Side-chain changes in a minibinder against a phage replisome organizer domain

The binder covers a surface formed by a strand near the target's N-terminus, the loop that follows it and neighboring helices, where aromatic and aliphatic side chains lie among lysines. The target is a phage replisome organizer N-terminal domain-containing protein from Erysipelotrichales, and the binder is a helical protein of 64 residues. All structures and outcomes here are model predictions, not laboratory measurements.

Target sequence: MAETKRYYWIKLKEDFFQDDAISWIEEQKDGKECCLFYLKLCLKSLRNQGVLVRYIGDSLIPYDEKKLAEITSTRLHIVKKSIKLLSEAGLITVMDTREIQIKEFKNLVDRKLLLKR

Starting binder sequence: EDVDVSGFTDVELLNYILDVIQSYLYGLISEKEAKRRFYKGIKYHPEMKDDLLSLMKMDFGPNF

In silico complex, binder last:
């Protein structure tokens, strides 16, 4: 039996750049880099339904800021600024466990049915 | 069949590139095809090249 899997696919709405939160971030110094970092976080969170964690064995381990800088190819200064701005804008949540969650992740994605080869 | 990208808005181009990245991540296209689609997408939109390269380099490495 072929196994069919459903995957999340990011598709931005036509008015993405007119959203109040996105517009506010782009108005900040380095705002385009911060918005770009947000998209990188969304892409890295796809396999964990909008949560920025990685598997190490059976454990889910949150990415710290230095690791986020590494995996997104983003300067640490921008990562720190982006996390602050994105949280203030309501686009992400930094949990007490230090996990970063993409707010309303399901509104950013479609689920697609993929047929494996 | 090639998509006509010459008239894309910023959001349309961004979604096109995001689709390229996600298609590669899910194993639907090769790295070679991903490169072909990326450079097609930015041909008429050079002002967005550096930002979109940053997205591609995250998964394909610094030499993309």
């Amino acid at each position: 039996m072929a196994e069919t899997k459903r995957y999340y696919w990011i598709k931005l709405k036509e008015d993405f750049f007119q959203d109040d939160a996105i517009s506010w971030i782009e108005e900040q110094k380095d705002g385009k880099e911060c918005c770009l970092f947000y998209l990188k976080l969304c892409l890295k969170s796809l396999r964990n339904q909008g949560v920025l964690v990685r598997y190490i064995g059976d454990s889910l381990i949150p990415y710290d800021e230095k690791k986020l800088a590494e995996i997104t190819s983003t300067r640490l200064h921008i990562v720190k600024k982006s996390i602050k701005l994105l949280s203030e804008a309501g686009l992400i949540t930094v949990m007490d466990t230090r996990e970063i969650q993409i707010k309303e992740f399901k509104n950013l994605v479609d689920r697609k049915l993929l047929l494996k080869r | 069949e090639d998509v006509d990208v010459s008239g894309f808005t910023d959001v349309e181009l961004l979604n096109y590139i995001l689709d390229v990245i996600q298609s590669y991540l899910y194993g639907l296209i090769s790295e070679k095809e991903a490169k072909r689609r990326f450079y097609k997408g930015i041909k008429y939109h050079p002002e967005m090249k550096d930002d979109l390269l940053s997205l591609m380099k995250m998964d394909f490495g610094p030499n993309f």

In the starting model, binder helix 1 runs along the target's strand and loop, while helix 3 meets target L36, K40, L43 and K44. Each variant is made from, and compared with, the working design, meaning the best design up to that point. Changes always refer to the binder.

(1) Y26D replaces a helix 1 tyrosine that lies against target Y7, W9 and L114 and hydrogen-bonds to the backbone of target Y8. The variant underperforms by a wide margin in silico. Aspartate only grazes target Y7, and several hydrophobic contacts elsewhere on the helix disappear. A short, charged side chain probably can neither cover this aromatic patch nor reach the strand backbone.

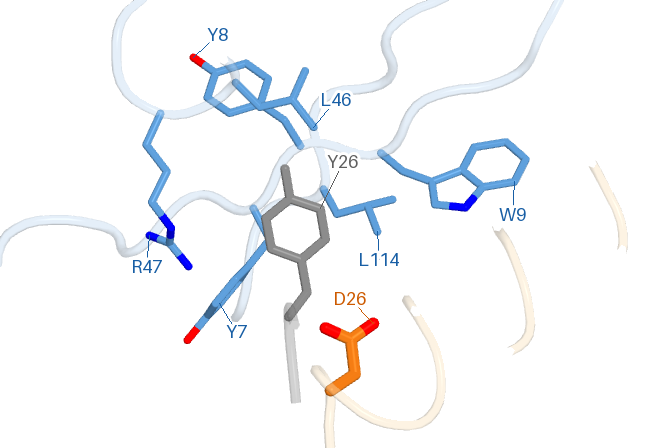
Y26D near target Y7, Y8, W9 and L114, with the old side chain in gray, the new one in orange and target residues in blue. Here and below, any dashes link polar atoms that lie close in one sampled model; the text counts only contacts that most of the models share.

(2) V11R+Q22F+L55A alters both contacting helices. Binder V11 touches target E14 and F17; Q22 meets target W9, I10, L43 and L46 and hydrogen-bonds to the I10 backbone; L55 rests on target L36 and K40. Predicted binding is far worse, and the model cannot place the variant reliably. Lost hydrophobic packing or crowding at position 22 could be responsible, but the changes cannot be separated.

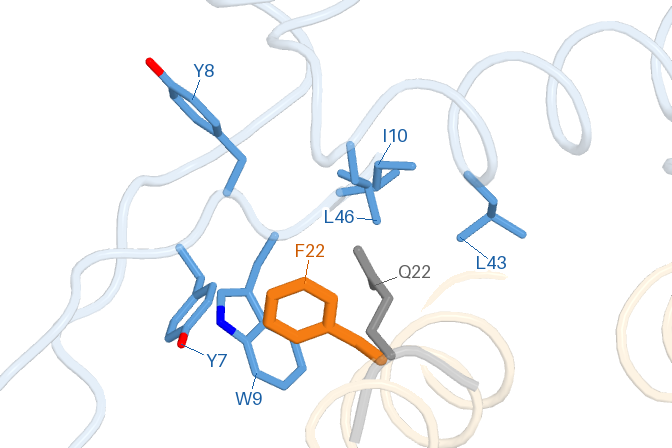
Q22F, superimposed on the working design's pose, with target W9, I10, L43 and L46.

(3) M58R exchanges a helix 3 methionine that nestles among target K40, L43, K44 and T72. The modelled interface deteriorates. Arginine brings a positive charge close to target K44, and the salt bridge between that lysine and binder D59 is lost. Repulsion and the loss of methionine's packing are the likely causes.

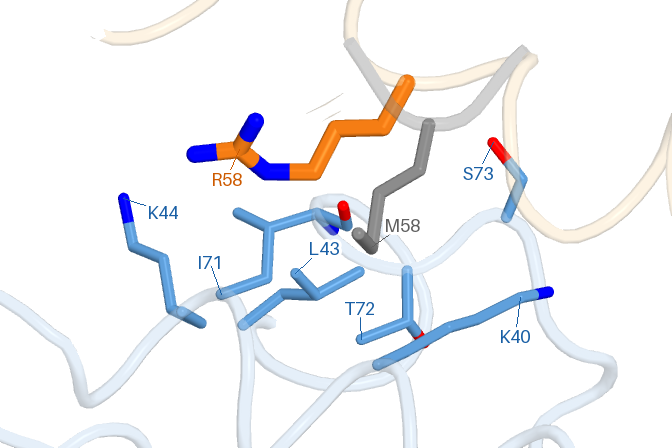
M58R beside target K40, L43, K44 and T72.

(4) L18M changes a leucine in the middle of helix 1 that contacts target L12 and L43. This variant outperforms the starting design in silico and becomes the working design. Methionine keeps both partners and also reaches target I10, suggesting that a longer, flexible nonpolar chain fits the hollow better. Nearby contacts shift too: binder D19 gains a hydrogen bond to target Y7, while binder Q22 loses its bond to the target I10 backbone.

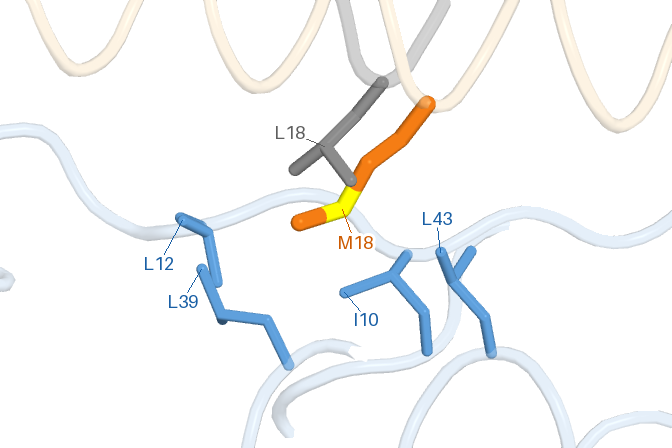
L18M among target I10, L12, L39 and L43.

(5) S23A removes the hydroxyl from a helix 1 serine that only brushes target Y7. The score is essentially unchanged, and serine stays. Alanine makes the same marginal contact, so the hydroxyl appears to contribute little.

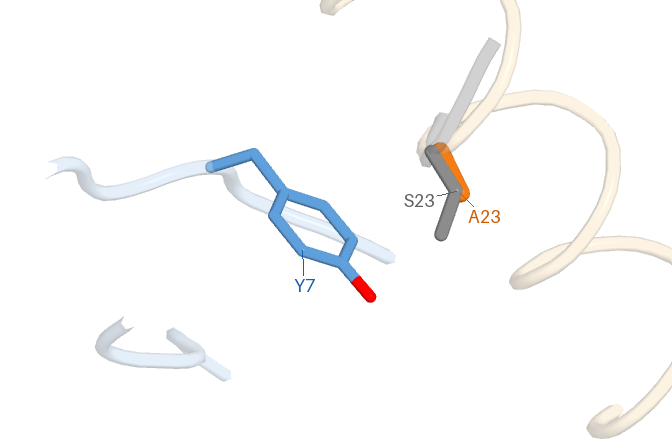
S23A next to target Y7.

(6) L55F puts an aromatic ring in place of the helix 3 leucine lying on target L36 and K40. The variant is predicted to bind worse. Phenylalanine keeps those contacts and extends to target L39 and L43, while helix 1 trades some of its contacts with the target strand for others. The ring may nudge the binder into a less favorable position, although the contacts alone do not explain the decline.

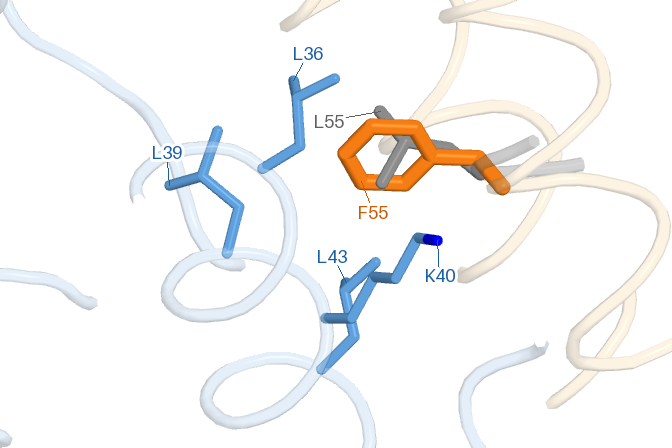
L55F with target L36, L39, K40 and L43.

(7) D51V replaces a helix 3 aspartate that, in the working design, scarcely reaches target L36. The variant is superior by the score and is carried forward. Valine touches that leucine just as lightly. Farther away, binder Y26 packs against target Y8 and regains the hydrogen bond to its backbone, while binder D19 loses its bond to target Y7. A nonpolar residue may be a better neighbor for leucine, but the local contacts give no clear explanation.

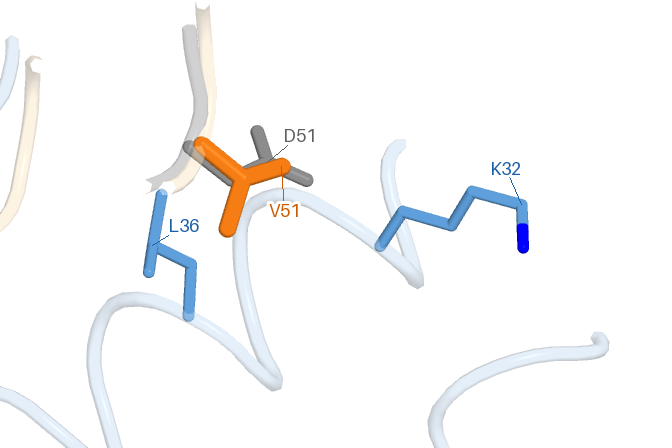
D51V near target K32 and L36.

(8) D59E lengthens the helix 3 acid that forms a salt bridge with target K44. Predicted binding stays about level, so aspartate is retained. Glutamate forms the same bridge, which suggests that either chain length can reach the flexible lysine.

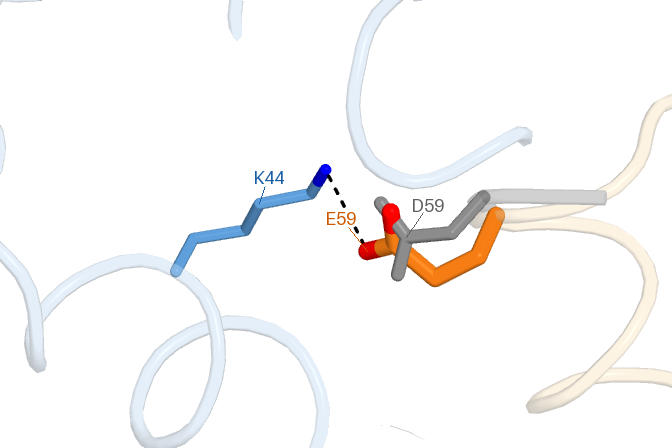
D59E opposite target K44.

(9) E1D+D19Q+G41A combines changes at the N-terminus, in helix 1 and in helix 2. Binder D19 rests against target W9, whereas E1 and G41 have no consistent target contact. The modelled interface improves, and all three changes enter the working design. Glutamine still lies on target W9, and the other two positions still lack a steady partner. A neutral amide may suit the tryptophan face better than a carboxylate, and alanine generally stabilizes a helix relative to glycine, but no single change can be credited.

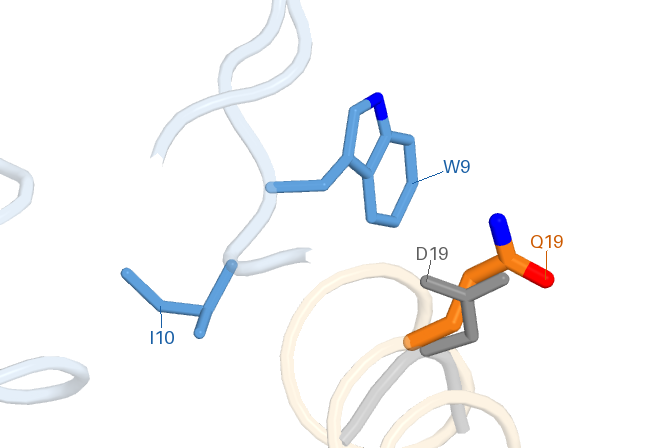
D19Q beside target W9 and I10.

(10) S54Y substitutes tyrosine for the helix 3 serine that hydrogen-bonds to target K40. The result is far inferior by the score. No dependable binding arrangement emerges, so new contacts cannot be assigned. A bulky, rigid ring may not fit between this helix and the target.

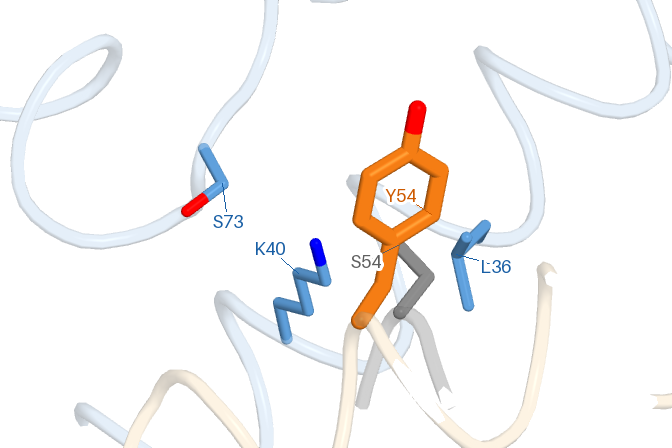
S54Y with target L36, K40 and S73.

(11) D10I+V11I+M58S changes the start of helix 1 together with helix 3. Binder D10 grazes target F17, V11 contacts target L12, E14 and F17, and M58 sits among target K40, L43, K44 and T72. The variant underperforms in silico. Isoleucine at position 10 remains peripheral, and the one at position 11 adds target F16. Serine at 58 gives up packing against target L43 and K44, though its backbone hydrogen-bonds to the latter. That lost packing is a plausible cause, but it is not tested alone.

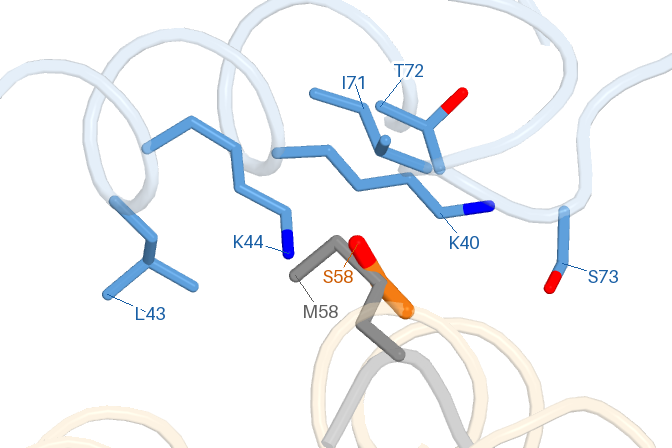
M58S among target K40, L43, K44 and T72.

(12) L14M+N15Q+Q22L alters the contacting face of helix 1. Binder L14 sits against target L12, F17 and L39; N15 touches target K11 and L12 and hydrogen-bonds to the L12 backbone; Q22 meets target W9, L43 and L46. The variant is predicted to bind much worse, and its position on the target is uncertain. The changes look mild, yet a longer amide at 15 could misplace the backbone bond, and the other two could disturb close packing. Their shares are unknown.

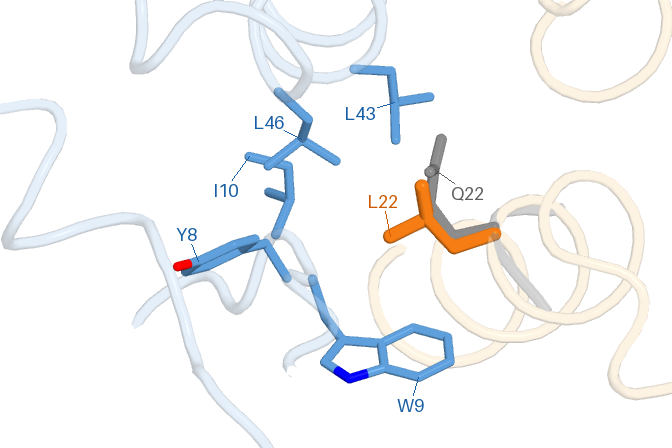
Q22L, overlaid on the working design's pose, with target W9, I10, L43 and L46.

(13) S54E places an acid where the binder's serine hydrogen-bonds to target K40. In silico the two designs perform about equally, and serine is kept. Glutamate forms a salt bridge with target K40 and leans on target L36. Its flexibility may let it fit where tyrosine apparently cannot, while the cost of shedding water could offset the ion pair.

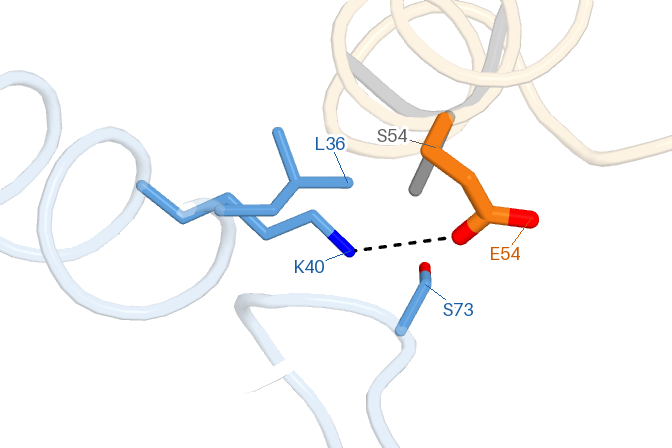
S54E near target L36, K40 and S73.

(14) M18W enlarges the helix 1 residue that contacts target I10, L12 and L43. The modelled interface deteriorates sharply. Tryptophan reaches target L39 but loses target L12, and contacts between binder L14 and target L39 and between binder Y26 and target Y8 also disappear. The rigid indole is probably too bulky to let the helix settle as before.

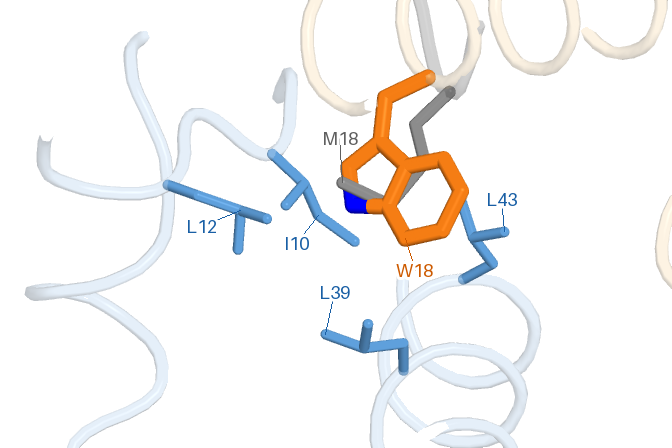
M18W among target I10, L12, L39 and L43.

(15) Q19H swaps the helix 1 glutamine lying on target W9 for histidine. Predicted binding hardly differs, and glutamine remains. Histidine rests on the same tryptophan, so either planar polar group seems acceptable there.

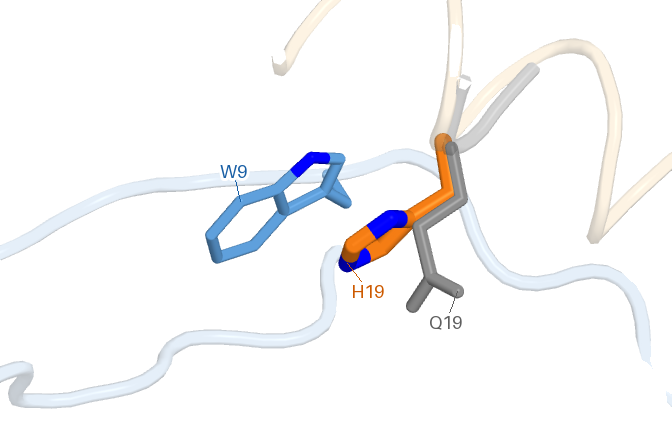
Q19H against target W9.

(16) M18H introduces a polar ring in place of the methionine between target I10, L12 and L43. This variant is markedly inferior by the score. Histidine retains target I10 and L43 but, like tryptophan, loses L12, and binder Y26 again stops packing against target Y8. Both its rigidity and its polarity probably mismatch this aliphatic hollow.

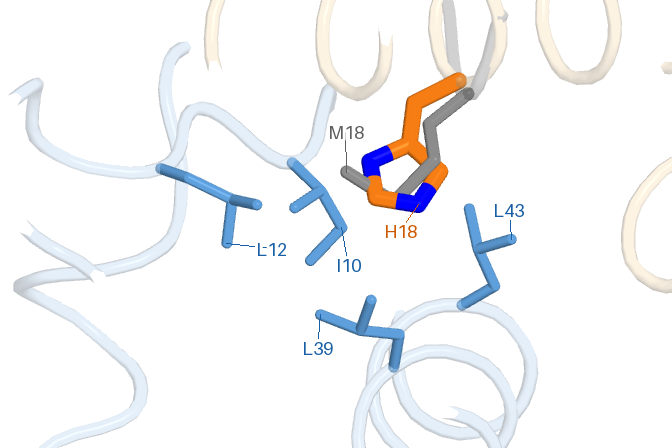
M18H with target I10, L12, L39 and L43.

(17) M18E replaces the same methionine, with its contacts to target I10, L12 and L43, by an acid of similar length. The variant is expected to bind far worse, and the model settles on no credible complex. Burying a carboxylate among hydrocarbon side chains is likely costly, so length and flexibility alone do not seem sufficient.

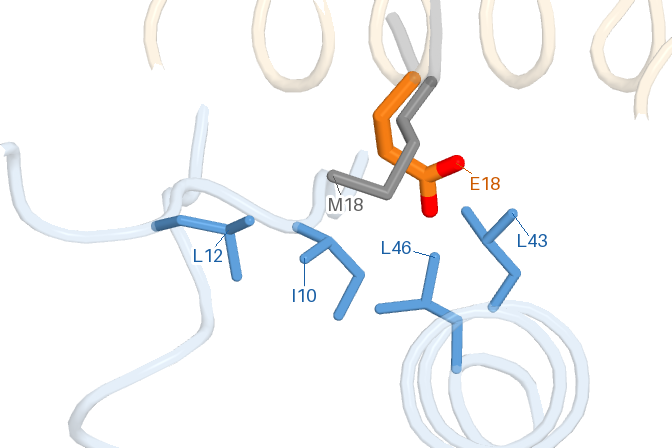
M18E, superimposed on the working design's pose, with target I10, L12, L43 and L46.

(18) N15G+Y26F+S54G changes three hydrogen-bonding residues. Binder N15 touches target K11 and L12 and bonds to the L12 backbone, Y26 covers target Y7, Y8 and W9 and bonds to the Y8 backbone, and S54 bonds to target K40. The variant underperforms heavily in silico. Glycine at 15 hardly reaches target L12, phenylalanine keeps only target Y7 and W9, and glycine at 54 bonds to target K40 through its backbone. Binder Q22 regains its bond to the target I10 backbone. Losing the bonds at 15 and 26 may explain the decline, as may helix destabilization by the glycines.

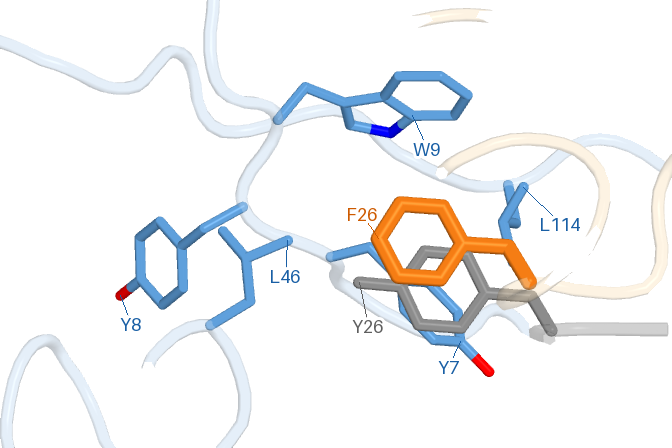
Y26F beside target Y7, Y8, W9 and L114.

(19) L14Q puts an amide in place of the helix 1 leucine that contacts target L12, F17 and L39. The modelled interface deteriorates severely, with no trustworthy placement of the binder. These partners are all hydrophobic, so glutamine would probably be buried with its hydrogen-bonding groups unsatisfied.

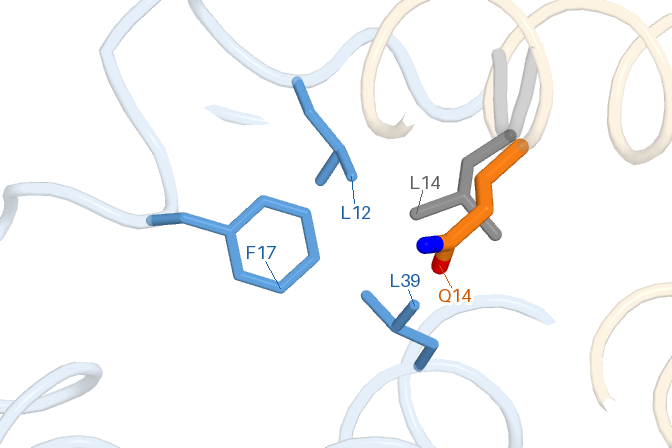
L14Q, overlaid on the working design's pose, with target L12, F17 and L39.

The best design overall is that of variant 9, which carries E1D+L18M+D19Q+G41A+D51V. It is predicted to bind far better than the starting design, and its interface is modelled with confidence.

Final binder sequence: DDVDVSGFTDVELLNYIMQVIQSYLYGLISEKEAKRRFYKAIKYHPEMKDVLLSLMKMDFGPNF

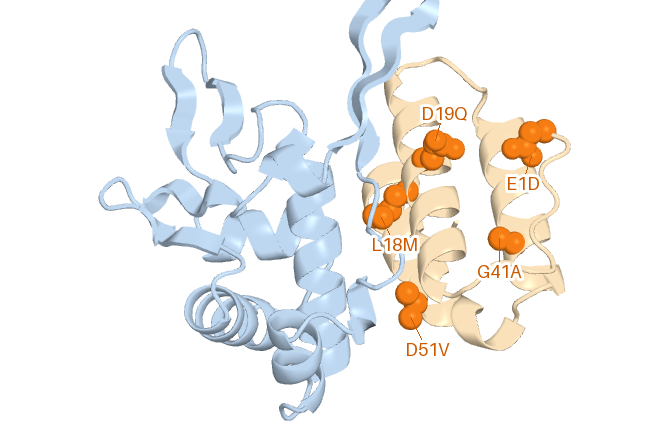
The final complex, with the target in pale blue, the binder in pale orange and the side chains that differ from the start as orange spheres.

For this target, the predictions favor an aliphatic core on helix 1: leucine at binder position 14 against target L12, F17 and L39, and methionine at 18 against target I10, L12 and L43. Around that core they favor tyrosine at 26, covering target Y7 and W9 and bonding to the Y8 backbone. Binder N15, bonded to the target L12 backbone, and Q22, against target W9, L43 and L46, also appear worth keeping, although they are changed only in combinations. Glutamine and histidine serve equally at 19.

On helix 3, the predictions favor valine over aspartate at 51, leucine at 55 and methionine at 58. Serine or glutamate at 54 can pair with target K40, and either acid at 59 with target K44. They disfavor polar or charged groups at 14 and 18, large rings at 18, 54 and 55, aspartate at 26, and a positive charge at 58 beside target K44.